Scientist: The target is a UspA domain-containing protein from Reinekea: MYQHILAPIDVSVPTIGEQILEKALFHLRYGNADITLLAVAPVKADENAIDEIRSQLMAFAEHHIAANEGRIHLKVSQGLPSDQVLKTATDIQAGAIFIGSHRGGGSQLGRPTLGSTAAKICSQAECDVVVVKAS

The starting nanobody, numbered sequentially along its chain, is: QVQLQESGGGLVQPGGSLRLSCAASGFISRAYAMRWYRQAPGEEREFVAFIFSDSGDTNYADSVKGRFTISRDNGKNTLYLQMNSLKPEDTAVYFCVAEQARGGKSWGQGTQVTVSS

The predicted pose of the binder on its target:
Amino acid sequence: MYQHILAPIDVSVPTIGEQILEKALFHLRYGNADITLLAVAPVKADENAIDEIRSQLMAFAEHHIAANEGRIHLKVSQGLPSDQVLKTATDIQAGAIFIGSHRGGGSQLGRPTLGSTAAKICSQAECDVVVVKAS
Amino acid sequence: QVQLQESGGGLVQPGGSLRLSCAASGFISRAYAMRWYRQAPGEEREFVAFIFSDSGDTNYADSVKGRFTISRDNGKNTLYLQMNSLKPEDTAVYFCVAEQARGGKSWGQGTQVTVSS
Repeated sequence: MYQHILAPIDVSVPTIGEQILEKALFHLRYGNADITLLAVAPVKADENAIDEIRSQLMAFAEHHIAANEGRIHLKVSQGLPSDQVLKTATDIQAGAIFIGSHRGGGSQLGRPTLGSTAAKICSQAECDVVVVKAS
Repeated sequence: QVQLQESGGGLVQPGGSLRLSCAASGFISRAYAMRWYRQAPGEEREFVAFIFSDSGDTNYADSVKGRFTISRDNGKNTLYLQMNSLKPEDTAVYFCVAEQARGGKSWGQGTQVTVSS
């Protein structure tokens, strides 16, 4: 059973974030996992932009926090997404990272392939990586 | 409705310290995130400090890192800003802001901090 799940969330694409979180919520409900939701601000974001991302992450998570008091944690960091996800997973000793397979762009001939961020996380993580497929 | 009241502002010499408090009435006990902003005359409000109440994750504007400390009293729903090594550039009206899990931000009315020799 995972004790701590890291779920990186792109607040600009909340529909994908909800699909990721729904999979992680199963482990909260039927295990004793805590979930950390991470948004990663761009390297060039200023403090006001980062604070807006904090508000967007709060808005994304608000009903889940209310329903699961004490079990959902929010974090915002700044940097390259794969680096910040890997660092955060180590810092919180995550048993698993739940990620999407691709940020958005469609496949021309079939299902989306892994994006470069997801591929790097799968390659370098020292814990389990769960790739949540978009429906 | 949450109501926020800042206190602890005043006049201080450069290098001095102040501790701002933000006392809450109403629904502040369910605030998930709390912030300090400041606004100098003729300028836009700028971010100062942030705390997620659940994770305890804190962040600071670069201009105040190492000098200011945000904290929250777990039992009293009071937000603090400890301000050390104050500079004239820190002169502003300071506002506390509470953000609840069900959305919405509540703003205090502000407390003046003046750093002047």

All structures and binding outcomes here come from computation, not experiment.

Binder F50 lies against target R54, and binder Q100 grazes target M58. Does F50Q with Q100V give better affinity?

Colleague: No, predicted affinity is far poorer, with no reliable binding pose. Losing an aromatic face against arginine may hurt, but either mutation could be responsible.

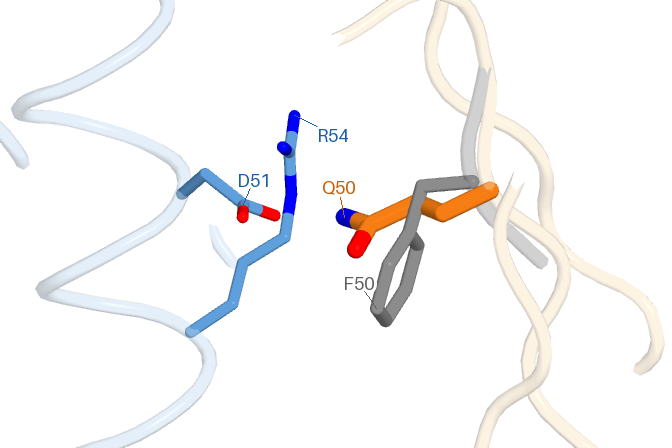
F50Q overlaid on the earlier pose near target D51 and R54, with the old side chain gray, the new orange and target residues blue. Here and below, any dashes link polar atoms that lie close in one sampled model; some don't hold up in repeat predictions, and the text doesn't count them.

Scientist: Binder I28 and G103 make no stable target contact. Is I28T with G103Y an upgrade?

Colleague: No, it's a large predicted downgrade, and the pose is uncertain. CDR3 may need glycine's flexibility, though contacts offer no explanation.

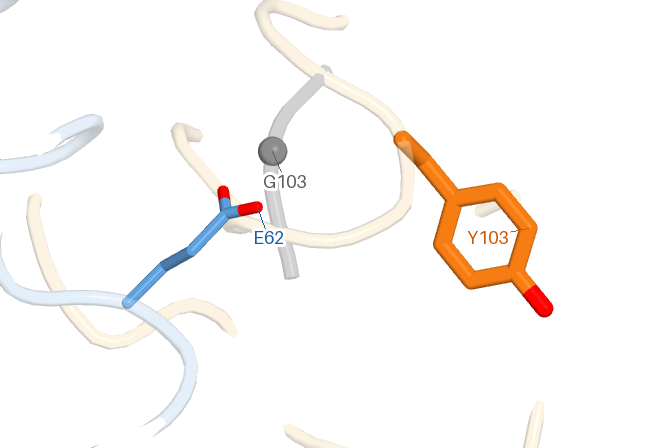
G103Y overlaid on the earlier pose near target E62.

Scientist: Binder D54 brushes target G70, I72 and H73. Would D54N, paired with G103R at that noncontacting glycine, leave binding unaffected?

Colleague: No, predicted binding drops, without a dependable pose. Glycine loss is again a suspect, as is the added positive charge.

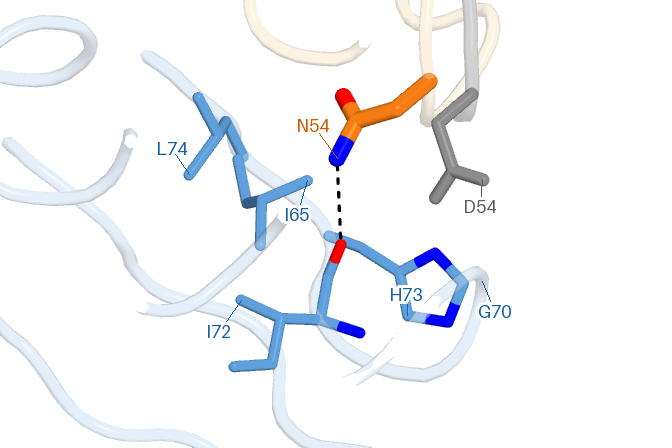
D54N near target G70, I72 and H73.

Scientist: Binder D57 forms a salt bridge with target K75, while binder A101 skims target M58, E62 and I65. What happens with D57E and A101Y?

Colleague: Predicted binding deteriorates sharply, and placement is unclear. Glutamate keeps the charge but adds length, while tyrosine might crowd the target helix.

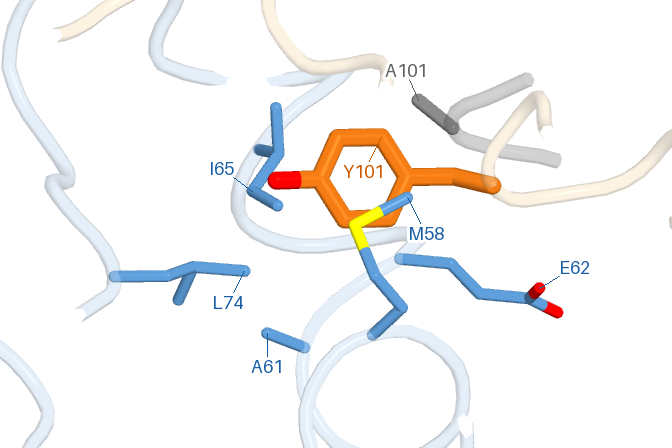
A101Y overlaid on the earlier pose near target M58, E62 and I65.

Scientist: How do F50W and D54F, at the contact with target R54 and the light touch around target I72, alter the interaction?

Colleague: It is predicted to be greatly diminished. No trustworthy pose emerges; perhaps two enlarged side chains fit poorly together.

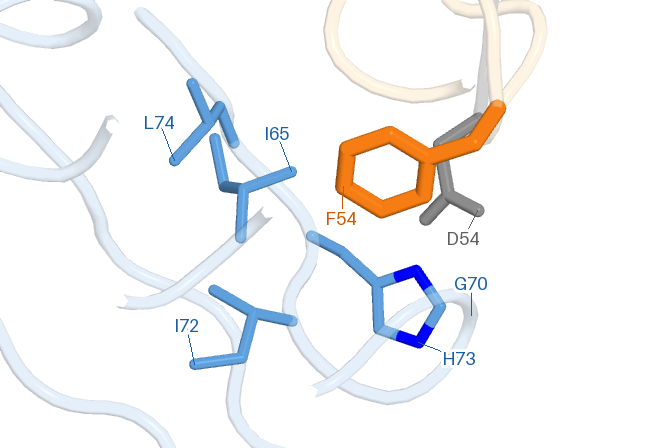
D54F overlaid on the earlier pose near target I65, I72 and L74.

Scientist: Binder R35 makes a salt bridge to target D51 and a hydrogen bond to target S55; binder R102 grazes target E62. Does R35K with R102Q improve affinity?

Colleague: No, modelled affinity is much poorer and the pose unresolved. Lysine keeps the charge but may not replace arginine's branched hydrogen bonding.

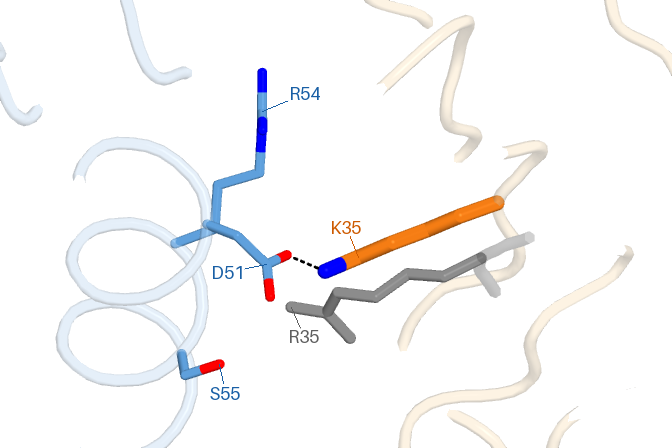
R35K near target D51, R54 and S55.

Scientist: Returning to the positions beside target R54 and I72, is F50W with D54S an upgrade?

Colleague: No, it's a steep predicted downgrade, with no settled pose. Tryptophan fares badly with both a large and a small partner mutation, suggesting it is too bulky here.

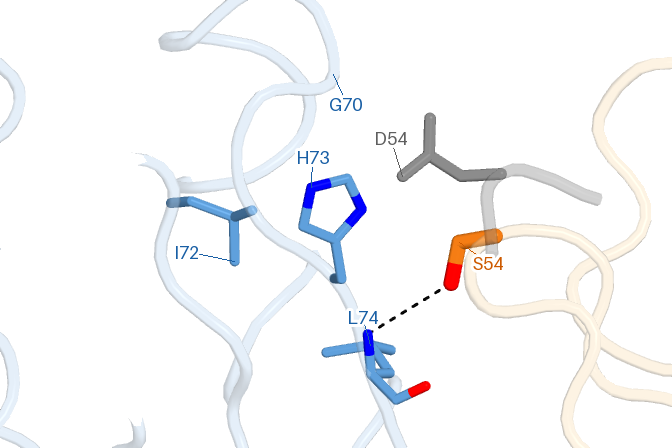
D54S near target G70, I72 and H73.

Scientist: Binder Y32 rests on target M58, I65 and L74 and hydrogen-bonds to the target's I72 backbone. Binder E99 also meets target M58. Would Y32D with E99T leave binding unaffected?

Colleague: No, predicted binding drops heavily, leaving no credible pose. Replacing a ring with a charge beside that hydrophobic patch is probably costly.

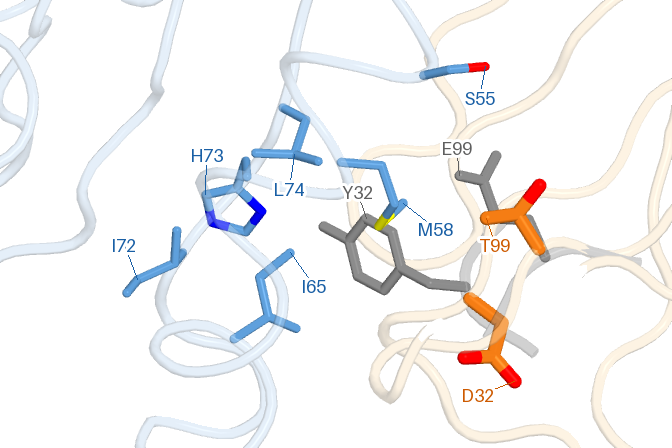
Y32D and E99T near target M58, I65 and L74.

Scientist: Binder F52 covers target M58, L74 and K75. What happens with F52S, plus F50V at the target R54 contact?

Colleague: Binding is expected to deteriorate severely, and the pose is indeterminate. Removing both rings likely sacrifices too much packing. The starting sequence remains the working design.

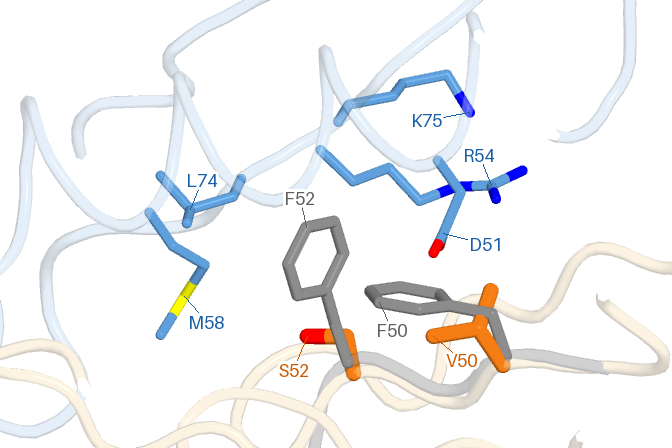
F52S and F50V overlaid on the earlier pose near target R54, M58 and L74.

Scientist: How does F52W on that same patch, with I28T at a noncontacting position, alter the interaction?

Colleague: The predicted interaction is enhanced, so both mutations enter the working design. Binder W52 contacts target M58, I65 and L74, plausibly covering the hydrophobic patch better, while T28 has no steady partner.

Binder Y37 gains packing against target D51, and binder R45 and F47 gain backbone hydrogen bonds to target N48. Binder S55 loses its bond to target L74, and binder D57 its salt bridge.

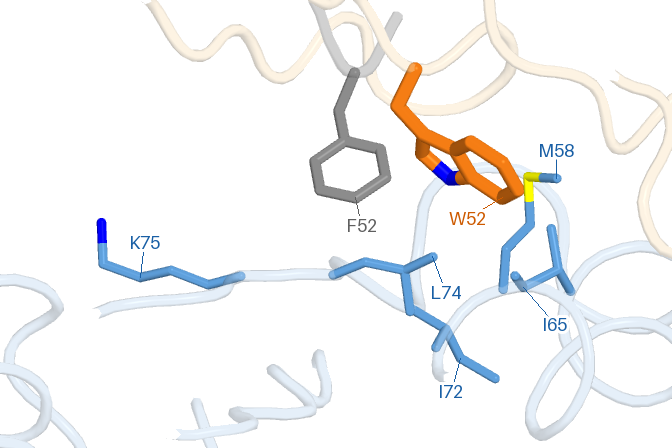
F52W near target M58, I65 and L74.

Scientist: Binder D54 now touches target I65 and E69 and bonds to the target's G70 backbone; binder F50 still meets target R54. Does F50L with D54F give better affinity?

Colleague: No, computed affinity is far poorer, with no convincing pose. Giving up aspartate's hydrogen bond while shrinking another contact may be too disruptive.

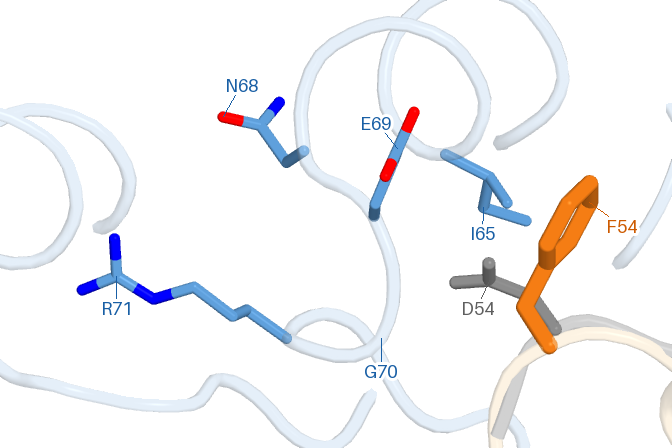
D54F overlaid on the earlier pose near target I65, E69 and G70.

Scientist: Binder G56 has no steady contact. Is G56D an upgrade when paired with that same D54F?

Colleague: No, it's a major predicted downgrade. Binder F54 retains only target I65, and D56 finds no partner. The CDR2 turn may depend on glycine.

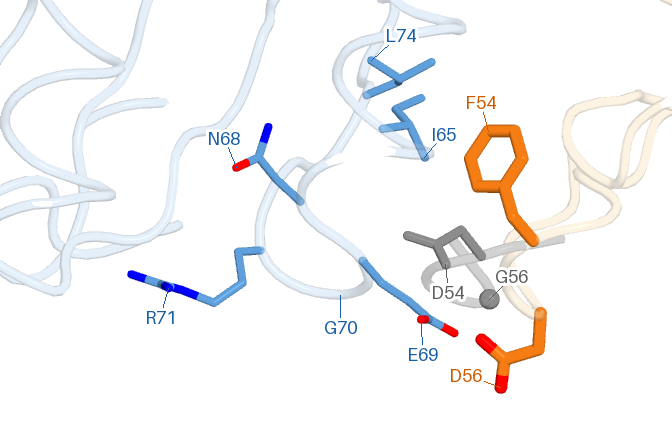
D54F and G56D with target I65, E69 and G70.

Scientist: Binder A31 just reaches target I65. Would A31I with D54F, again removing the bond to target G70, leave binding unaffected?

Colleague: No, predicted binding rises, and both join the working design. Neither new residue contacts the target steadily. Binder K105 gains a salt bridge to target E52, while binder A101 loses packing against target E62. The mutated residues' contacts don't explain the gain, but D54F's outcome appears to depend on its companion.

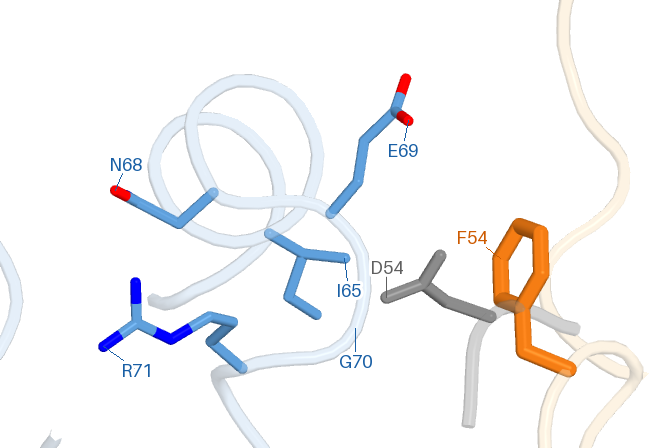
D54F with target I65, E69 and G70.

Scientist: Binder K105 pairs with target D51 and E52 and hydrogen-bonds to target S55; binder R30 skims target A66. What happens with R30V and K105D?

Colleague: Predicted binding deteriorates greatly, with no clear placement. Aspartate would probably be repelled by the two acids that lysine attracts.

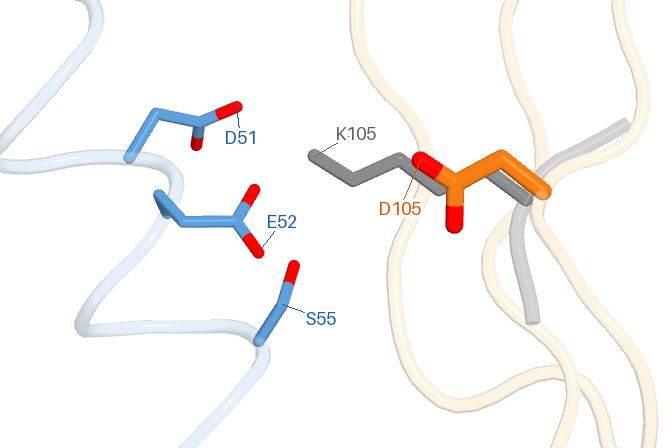
K105D overlaid on the earlier pose near target D51, E52 and S55.

Scientist: Binder N59 leans on and hydrogen-bonds to target R54. How does N59M, with R30N beside target A66, alter the interaction?

Colleague: The modelled interaction is strongly diminished and the pose doubtful. Methionine is a poor hydrogen-bond acceptor, but losing the binder's arginine could matter too.

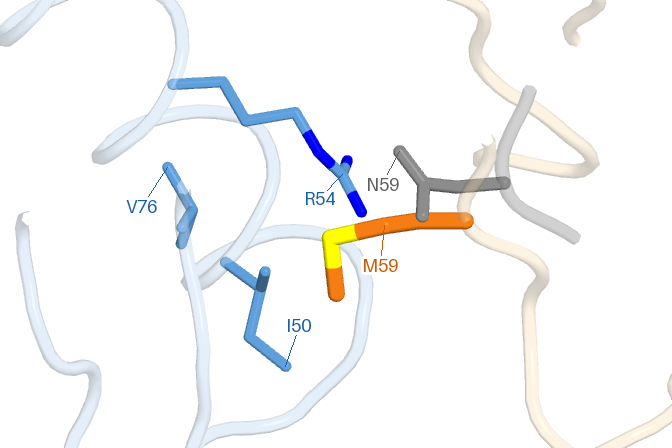
N59M near target I50, R54 and V76.

Scientist: Binder S53 lacks a stable contact, and binder R102 bonds through its backbone to target E62. Is S53T with R102G an upgrade?

Colleague: Yes, it's a predicted upgrade, and both carry forward. Binder G102 keeps the bond, which needs no side chain. T53 remains unengaged, while binder F54 gains packing against target L74. The loops may settle better, though this round cannot separate the mutations.

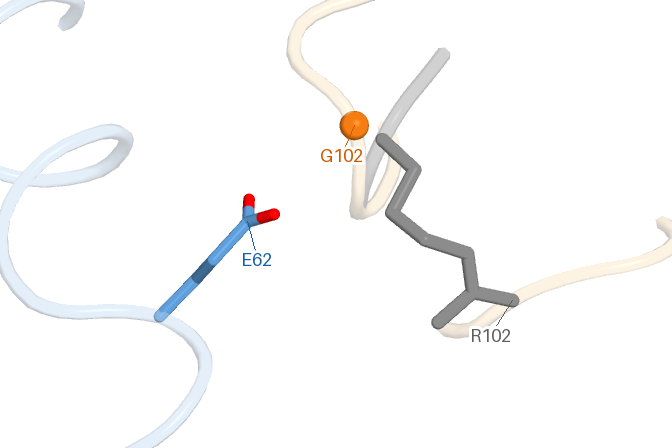
R102G near target E62.

Scientist: Binder F50 still rests on target R54, and binder T58 has no steady contact. Does F50L with T58I give better affinity?

Colleague: Yes, predicted affinity is better, and both are kept. Binder L50 only grazes target D51 and R54, and I58 makes no lasting contact. Binder Y32 gains packing against target I65, binder F54 a backbone-to-backbone bond with target G70, and binder D57 a hydrogen bond to target H73. Binder N59 loses its hydrogen bond, and K105 its bridge to target E52.

The binder may be reseating. F50L fares badly in an earlier round, so the surrounding sequence seems to matter.

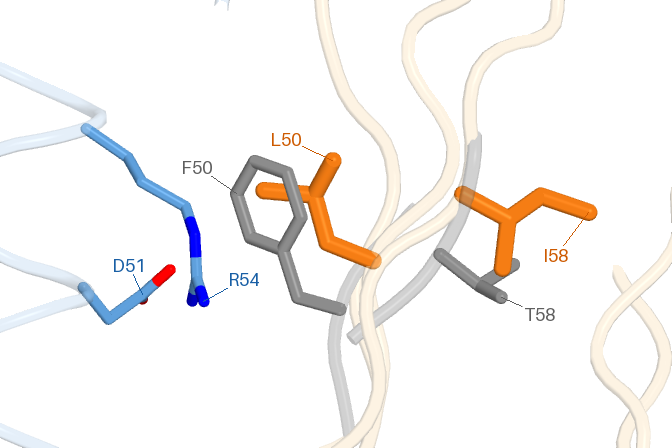
F50L and T58I with target D51 and R54.

Scientist: Which design is best overall?

Colleague: The one carrying I28T, A31I, F50L, F52W, S53T, D54F, T58I and R102G, with a confidently modelled interface and far better predicted binding than the start: QVQLQESGGGLVQPGGSLRLSCAASGFTSRIYAMRWYRQAPGEEREFVALIWTFSGDINYADSVKGRFTISRDNGKNTLYLQMNSLKPEDTAVYFCVAEQAGGGKSWGQGTQVTVSS

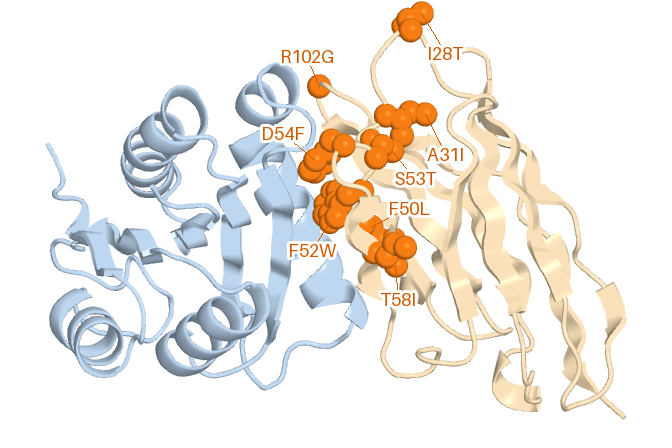
The final complex, with the target pale blue, the binder pale orange and side chains differing from the start as orange spheres.

Scientist: What does this target want from a binder?

Colleague: The predictions favor aromatics at binder positions 32, 52 and 54, covering the target's hydrophobic M58, I65 and L74. Around target D51 and S55, they favor positive charges and hydrogen-bond donors: binder R35, K105 and Y37. Binder R30 pairs with target E69, and backbone bonds hold target N48 and E62.

They argue against acids at binder 32 or 105, tryptophan at 50, a small residue at 52, and replacing binder R35, G56 or G103. Each warning rests on paired mutations, and binder positions 50 and 54 show that a substitution disfavored in one combination can be favored in another.